A valine on an exposed strand lies at the heart of this site on a WYL domain-containing protein. The starting antibody Fv pairs with its backbone and reaches its side chain from both VH and VL.

Target: MLSSSFWDFLQAYKETIMEQTLVVIHVRFANDGSVREIGECPSGTSPQDWFNALSRHSSNGYESLSGGRGAFRLEPAVIEQIKAAVLSPVT

Starting design: VH: QVQLVQSGPEVKKPGASVKVSCKASGYTFLKLTISWVRQAPGQGLEWLGWIRVRIGKTNYAQKFQGRVTMTTDTSTSTASMELRSLRSDDTAVYYCARMIKIEIAGPRTRTTFILLPWGQGTLVTVSS VL: DIQMTQSPVSLSASVGDRVTITCRASQSGDGVVNWYQQKPGRAPKLLIYYELKVQTGGPSRFSGRGSETEFSLTISSLQPEDFATYYCQQSQGYTITFGQGTKLEIK

Predicted starting complex, target first:
């Protein structure tokens, strides 16, 4: 599918990216308490399901913010793990 | 658990150069980005630039372009900042700090950079 | 160039007071404002990034707010250890800019 030179580019690109990225996933709730907006939500996953998945994997990583908002603090690798779990076929 | 320990105080005359060093431990040195910040007595914080250790890429504040050089030595896990053509108003405490990228994912992604941790500072005195 | 202007430049307050320090950017941008605390003779210490405390479970009395060009740091009940100078900071295009600082003195 991908050429060997494309894979070499991706490896070099990863090595040049500033390491130690922390991701803050921002959440906004509607007045009825439902999830209105949430960052990093995978295609095909509802905002509520994504919030629930983050909550299960980040039991003490959620922090409330003013104005009906909140945040999760996660490393990119953890986010990818949670996305993989959410998108896996149900067995 | 990253620690940054800086070299000791320096006293210089106008026109000289100074090199301040910053030894890192508790993390993979090649993965660090090191920023340098100074503070003149009784003054605020002034950013000088950063160096990305793995590739040696630098970004200098415009005010210091041409006078500052930032380098690294991976064998000693040490970053260094050299300031040339010193003037009396270069008298300051010079700090190194680890620079970390933060992404804020929401309706749109925003990016910021923070400095955590800081070295203890190095006083450089330039006196005529 | 983005300039960061803090106000007030200095203030005096009593233990237990609520204080607010503001930080204004010269341009509306994509940036986030971060706050540092510096005590005399010490290196600055990151206090808040975005609206989050550095450690989960850190002192709840510190909170950050703001959007676009106007940001604030609030200390809801001032403690003796909060006597310090506070700096706002933002980033743009991989550059870092600090406000000029706000010196908080305890009466």
């Amino acid at each position: 599918m991908l050429s060997s030179s494309f894979w070499d580019f991706l490896q070099a690109y990863k090595e040049t990216i500033m390491e130690q990225t922390l991701v803050v996933i921002h959440v906004r709730f509607a007045n009825d308490g439902s999830v209105r907006e949430i960052g990093e939500c995978p295609s095909g996953t509802s905002p509520q399901d994504w919030f629930n998945a983050l909550s299960r994997h980040s039991s003490n990583g959620y922090e409330s913010l003013s104005g009906g908002r909140g945040a999760f603090r996660l490393e990119p690798a953890v986010i990818e793990q949670i996305k993989a779990a959410v998108l896996s076929p149900v067995t | 658990q990253v620690q940054l320990v800086q070299s000791g105080p320096e006293v210089k005359k106008p026109g000289a150069s100074v090199k301040v060093s910053c030894k890192a431990s508790g993390y993979t040195f090649l993965k660090l980005t090191i920023s340098w910040v100074r503070q003149a007595p009784g003054q605020g914080l002034e950013w000088l630039g950063w160096i990305r250790v793995r590739i040696g890429k630098t970004n200098y504040a415009q005010k210091f372009q041409g006078r500052v050089t930032m380098t690294t030595d991976t064998s000693t896990s040490t970053a260094s900042m050299e300031l040339r053509s010193l003037r009396s108003d270069d008298t300051a405490v010079y700090y190194c700090a680890r620079m970390i990228k933060i992404e804020i994912a929401g309706p749109r992604t925003r990016t910021t950079f923070i400095l955590l941790p800081w070295g203890q500072g190095t006083l450089v005195t330039v006196s005529s | 160039d983005i300039q960061m202007t803090q106000s007030p430049v200095s203030l005096s307050a009593s233990v237990g007071d609520r204080v607010t320090i503001t930080c204004r950017a010269s341009q509306s941008g994509d940036g986030v404002v971060n706050w540092y605390q510096q005590k005399p003779g010490r290196a600055p210490k990151l206090l808040i990034y975005y609206e989050l405390k550095v450690q989960t479970g850190g002192p709840s009395r510190f909170s950050g707010r703001g959007s676009e060009t106007e940001f604030s740091l609030t200390i809801s009940s001032l403690q003796p250890e909060d006597f310090a100078t506070y700096y706002c900071q933002q980033s743009q295009g991989y550059t870092i800019t600090f406000g000029q600082g706000t010196k908080l003195e305890i009466k």

All structures and binding outcomes here are computed, and none has been checked by experiment. Numbering runs sequentially along each chain, not by an antibody scheme. Antibody residues carry VH or VL; unprefixed residues are the target's.

## Round 1

Q: VH I104 rests against V24, and VH P107 grazes E37. Would VH I104V+P107R be preferred over the starting design?

A: No; neither is predicted to bind better, so the start remains the current lead. Both contacts persist, suggesting that valine covers V24 adequately.

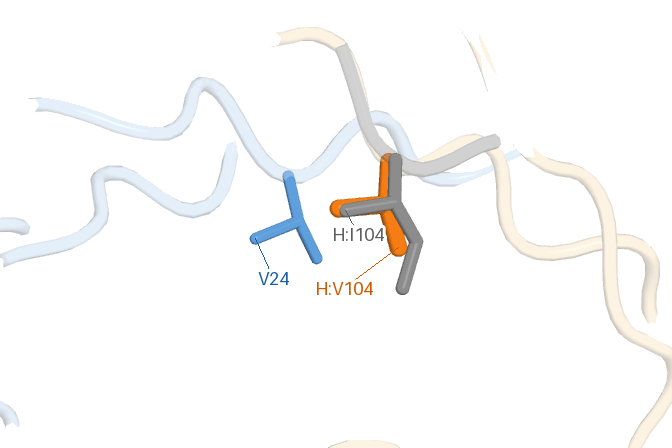
VH I104V beside V24, with the old side chain gray, the new one orange and the target blue. These views use one predicted model apiece and draw its polar contacts as dashes; the text follows the consensus of the predictions, so the two can differ.

## Round 2

Q: VH L32 has no stable contact, VH E103 lies against T21 and V23, and VH P107 grazes E37. Is VH L32Q+E103Y+P107W likely to gain or lose affinity?

A: A gain is predicted, making this the current lead. VH Y103 keeps the backbone pairing with L22 and V24 and hydrogen-bonds to E40, VH W107 meets H26, and VH Q32 brushes Q20. Removing a negative charge near E40 may help, but no mutation is tested alone.

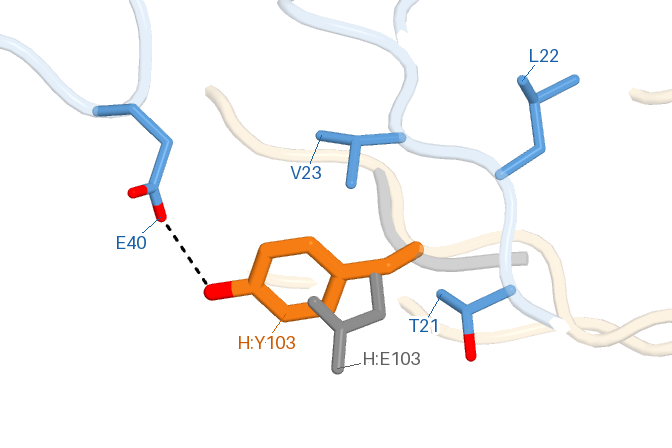
VH E103Y with T21, L22, V23 and E40.

## Round 3

Q: VH K101 touches E19 and T21, while VL V54 makes a backbone hydrogen bond to R73. Does VH K101R + VL V54A undermine the current lead?

A: No, it improves predicted binding and is kept. VH R101 retains backbone pairing with Q20 and L22, and VL A54 only skims R73. The benefit may be indirect, since VH R54 gains a salt bridge to E19 and VL K53 a backbone bond to E63.

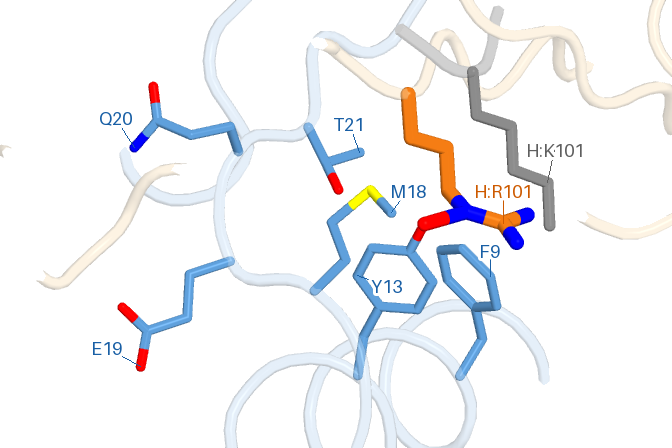
VH K101R with E19, Q20 and T21.

## Round 4

Q: VH R98 grazes Q20, VL Y49 contacts L22 and R73, and VL Y50 hydrogen-bonds to H26 and R69. Does VH R98K + VL Y49G+Y50L strengthen, weaken or preserve binding?

A: It greatly weakens modelled binding and is dropped. VH K98 meets Q20, but VL G49 loses contact and VL L50 scarcely reaches V24. Removing both aromatic rings probably leaves this face poorly covered.

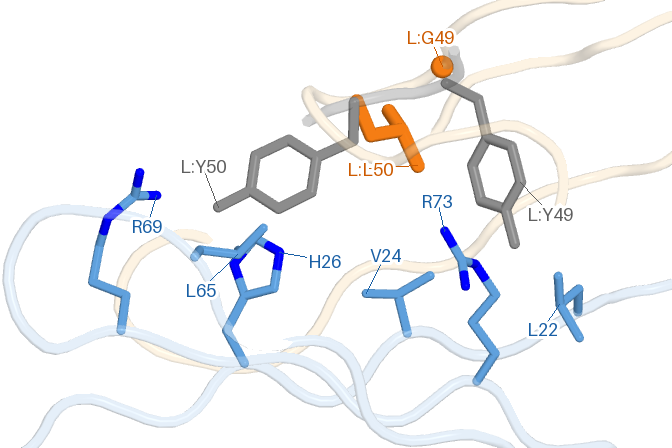
VL Y49G+Y50L with L22, V24, H26, R69 and R73.

## Round 5

Q: VH M99 brushes M18 and Q20, and VL Y94 has no stable contact. Would VH M99R + VL Y94L be preferred over the current lead?

A: Yes, it is predicted to bind better and takes over. VH R99 replaces VH R54 as the salt-bridge partner of E19, which also gains a hydrogen bond from VH T33. VL L94 makes no lasting contact, so the charge pairing is the likelier cause.

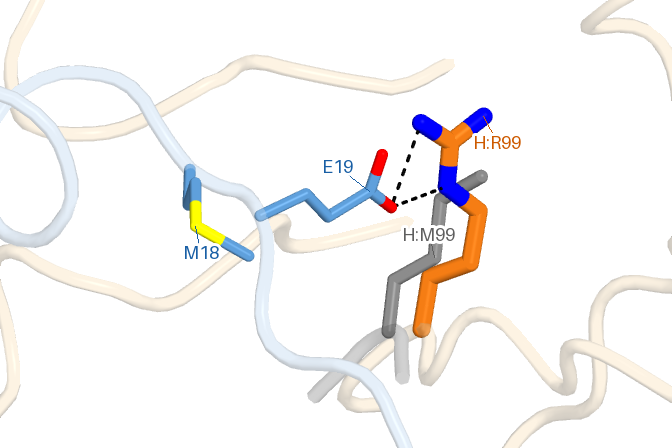
VH M99R with M18 and E19.

## Round 6

Q: VL Y49 hydrogen-bonds to R73, and VL Y50 to H26. Is VL Y49F+Y50W likely to gain or lose affinity?

A: It is expected to gain, and becomes the current lead. VL F49 lies against L22 and R73, while VL W50 spreads over V24, H26 and L65. Broader nonpolar packing seems to outweigh the lost hydrogen bonds.

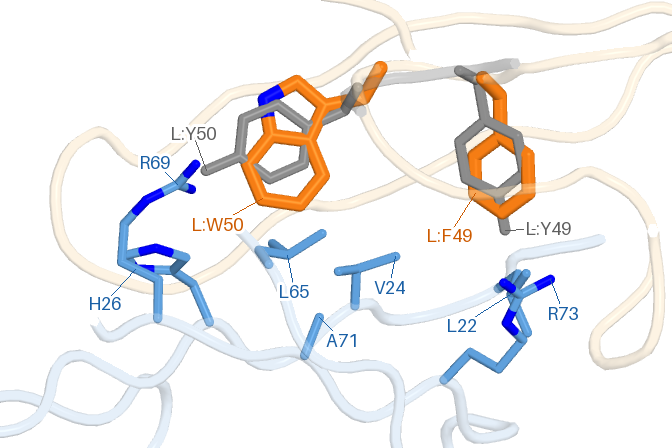
VL Y49F+Y50W with L22, V24, H26, L65 and R73.

## Round 7

Q: VH R99 pairs with E19, VH A105 touches G39 and E40, and VL W50 covers V24, H26 and L65. Does VH R99M+A105V + VL W50Y undermine the current lead?

A: Yes, predicted binding falls, and the variant is dropped. The salt bridge disappears, VL Y50 holds only H26, and VH V105 meets I25 and E40. The two reversions could explain the loss without any harm from valine.

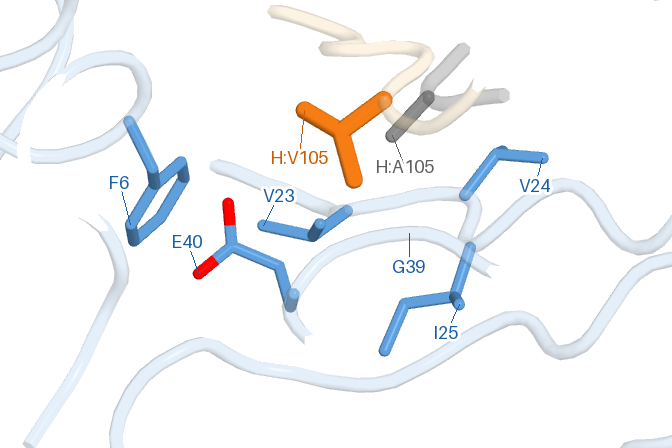
VH A105V with I25, G39 and E40.

## Round 8

Q: VH I102 touches L22, while the VH Y103 side chain contacts V23 and E40. Does VH I102F+Y103L strengthen, weaken or preserve binding?

A: It weakens binding, by this estimate, and is not kept. VH F102 reaches both L22 and V24, VH L103 loses the E40 hydrogen bond, and VH R101 loses its backbone pairing with Q20. The bulkier ring may disturb the paired strands, though its effect is not isolated.

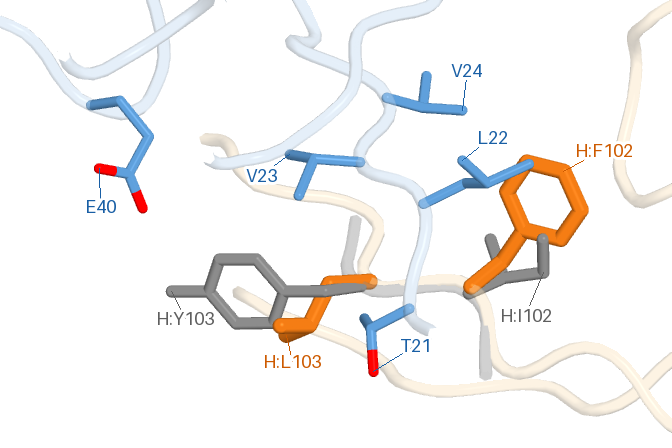
VH I102F+Y103L with L22, V23, V24 and E40.

## Round 9

Q: VH R52 contacts E15 and E19, VH R54 has no stable partner, and VL L52 sits among V24, E63 and A71. Would VH R52K+R54P + VL L52W be preferred?

A: No, the current lead is predicted to bind better and stays. VH K52 forms a salt bridge with E19, and VH P54 stays unengaged. VL W52 leaves V24 and spreads toward Y62 and F72, while VL K53 and VL A54 lose their backbone bonds to R73. Tryptophan may be too large here.

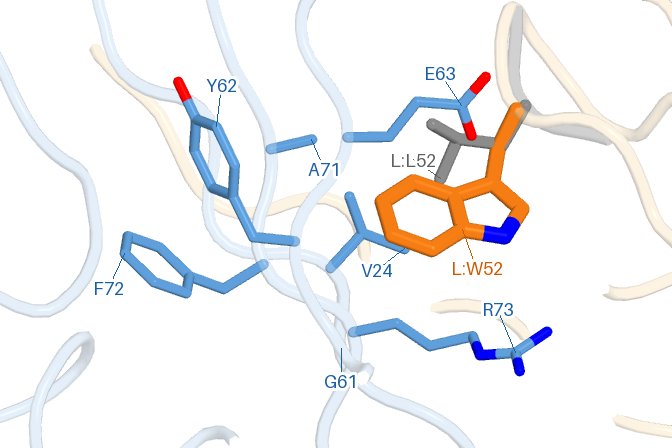
VL L52W with V24, Y62, E63, A71, F72 and R73.

## Round 10

Q: VH R54 lacks a stable partner, and VL T56 skims N60 and R73. Is VH R54G + VL T56I likely to gain or lose affinity?

A: Likely neither; computed affinity holds, and the current lead stays. VL I56 leans on R73 and VH G54 grazes T16, contacts that appear peripheral.

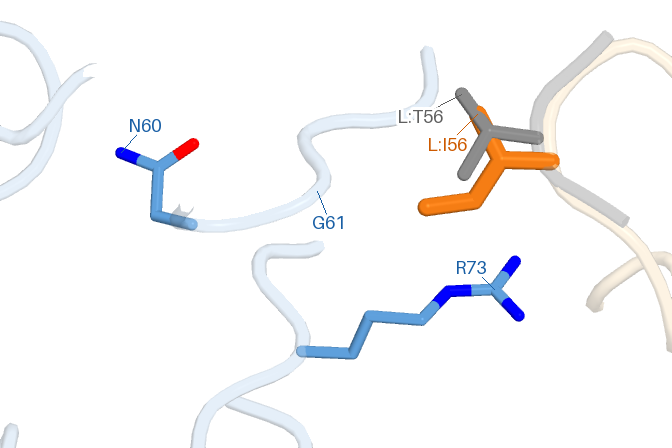
VL T56I with N60, G61 and R73.

## Round 11

Q: VH R101 touches T21 and pairs with the backbone of Q20 and L22, while VH I104 touches V24. Does VH R101Q+I104V undermine the current lead?

A: No, it keeps pace in the predictions, though it is not adopted. All those contacts survive, suggesting that VH position 101 works mainly through its backbone.

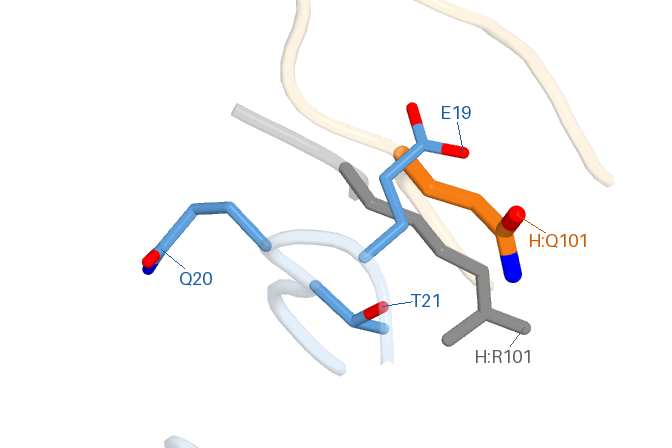
VH R101Q with E19, Q20 and T21.

## Round 12

Q: VH I55 rests on E15, and VH R101 on T21. Does VH I55D+R101I strengthen, weaken or preserve binding?

A: It preserves modelled binding, leaving the current lead in place. VH D55 loses contact, while VH I101 keeps the backbone pairing and touches F9, E15, E19 and T21. These changes may cancel, or each may matter little.

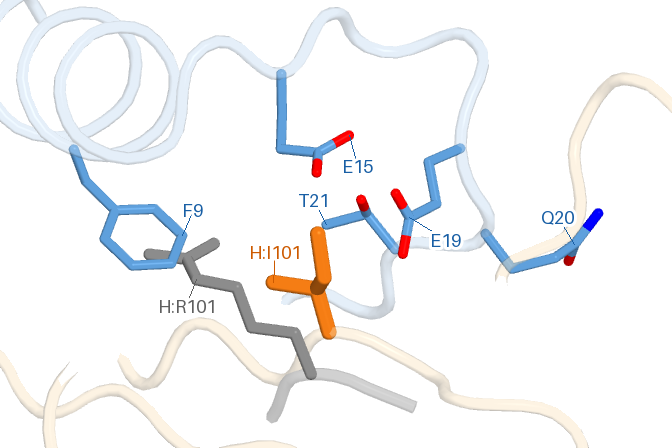
VH R101I with F9, E15, E19 and T21.

## Round 13

Q: VH Y103 contacts V23 and E40, and VH W107 now lies against E37. Would VH Y103I+W107P be preferred?

A: No; neither design is predicted to bind better, so the current lead stays. VH I103 touches T21 and keeps the backbone pairing, while VH P107 still meets E37. Both rings and the E40 hydrogen bond appear dispensable.

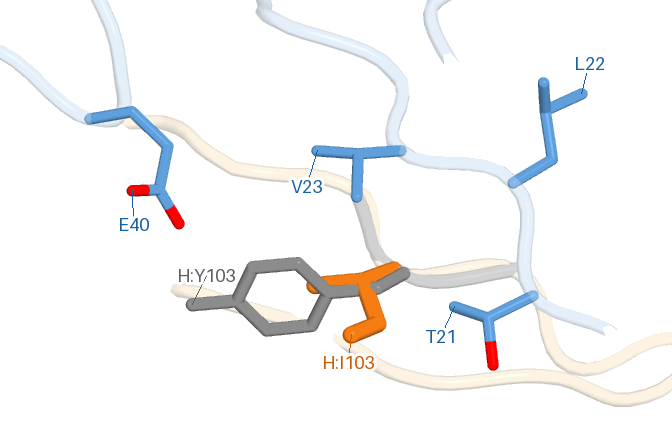
VH Y103I with T21, L22, V23 and E40.

## Round 14

Q: VH W107 touches E37, and VL L52 contacts V24, E63 and A71. Is VH W107E + VL L52Y likely to gain or lose affinity?

A: A large loss is predicted, and the variant is dropped. VH E107 puts negative charge beside E37. VL Y52 meets V24, L65 and A71, while VL W50 loses V24 and VL F49 shifts from L22 to V24. Repulsion and crowding may both contribute.

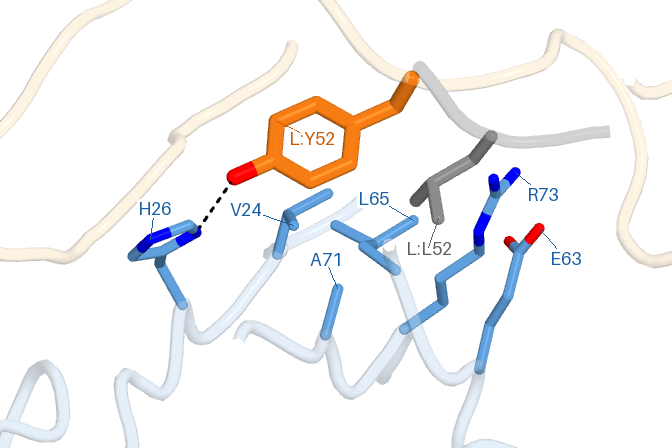
VL L52Y with V24, E63, L65 and A71.

## Round 15

Q: VH R54 makes no lasting contact, and VH W107 touches E37. Does VH R54H+W107R undermine the current lead?

A: No, it is predicted to keep pace, and the current lead stays. VH H54 meets I17. VH R107 forms a salt bridge with E37 but approaches R28 and R36, so repulsion may offset the attraction.

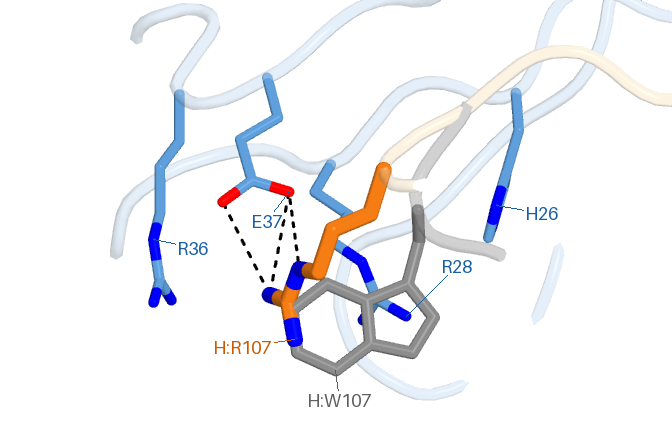
VH W107R with R28, R36 and E37.

## Round 16

Q: VH A105 touches G39 and E40, and VL K53 makes backbone bonds to E63 and R73. Does VH A105F + VL K53Y strengthen, weaken or preserve binding?

A: It preserves binding, by this estimate, and is not adopted. VH F105 lies against V23, I25 and E40, still paired with V24 and H26, and VL Y53 keeps the R73 bond. Backbone contacts probably explain this tolerance.

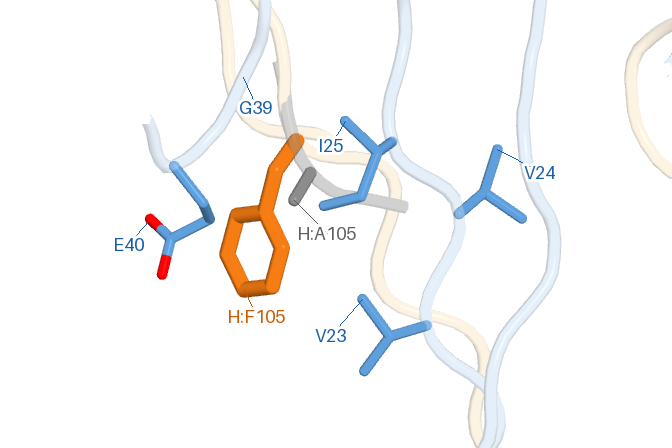
VH A105F with V23, I25, G39 and E40.

## What the predictions favor

The best design comes from round 6, and its predicted binding is far better than the start's. It carries VH L32Q+M99R+K101R+E103Y+P107W and VL Y49F+Y50W+V54A+Y94L.

Final design: VH: QVQLVQSGPEVKKPGASVKVSCKASGYTFLKQTISWVRQAPGQGLEWLGWIRVRIGKTNYAQKFQGRVTMTTDTSTSTASMELRSLRSDDTAVYYCARRIRIYIAGWRTRTTFILLPWGQGTLVTVSS VL: DIQMTQSPVSLSASVGDRVTITCRASQSGDGVVNWYQQKPGRAPKLLIFWELKAQTGGPSRFSGRGSETEFSLTISSLQPEDFATYYCQQSQGLTITFGQGTKLEIK

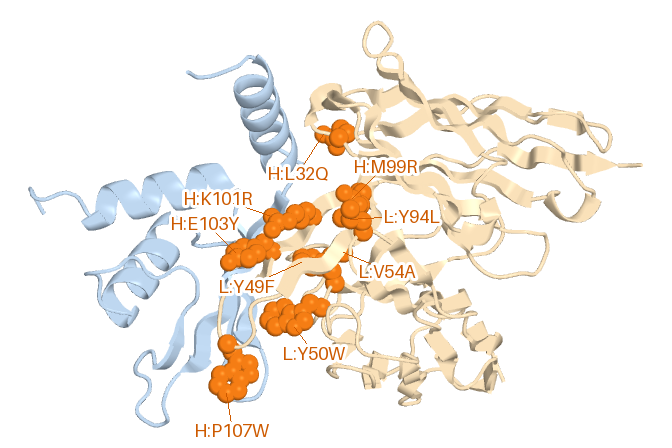
The whole final complex, with the target pale blue, the antibody pale orange and the mutated side chains as orange spheres.

The confidently modelled interface centers on backbone pairing between VH 101, 103 and 105 in CDR-H3 and the target stretch from Q20 to H26. These three positions accept varied side chains. Between them, the predictions favor isoleucine at VH 102 against L22, and isoleucine or valine at VH 104 against V24.

They also favor arginine at VH 99 facing E19, phenylalanine and tryptophan at VL 49 and 50 over the patch around L22, V24 and L65, and a modest leucine at VL 52, with its neighbors' backbone bonds to R73 intact.

Although the evidence comes from combined mutations, the predictions argue against stripping the rings from VL 49 and 50, placing bulky aromatics at VL 52 or VH 102, or bringing an acidic VH 107 next to E37.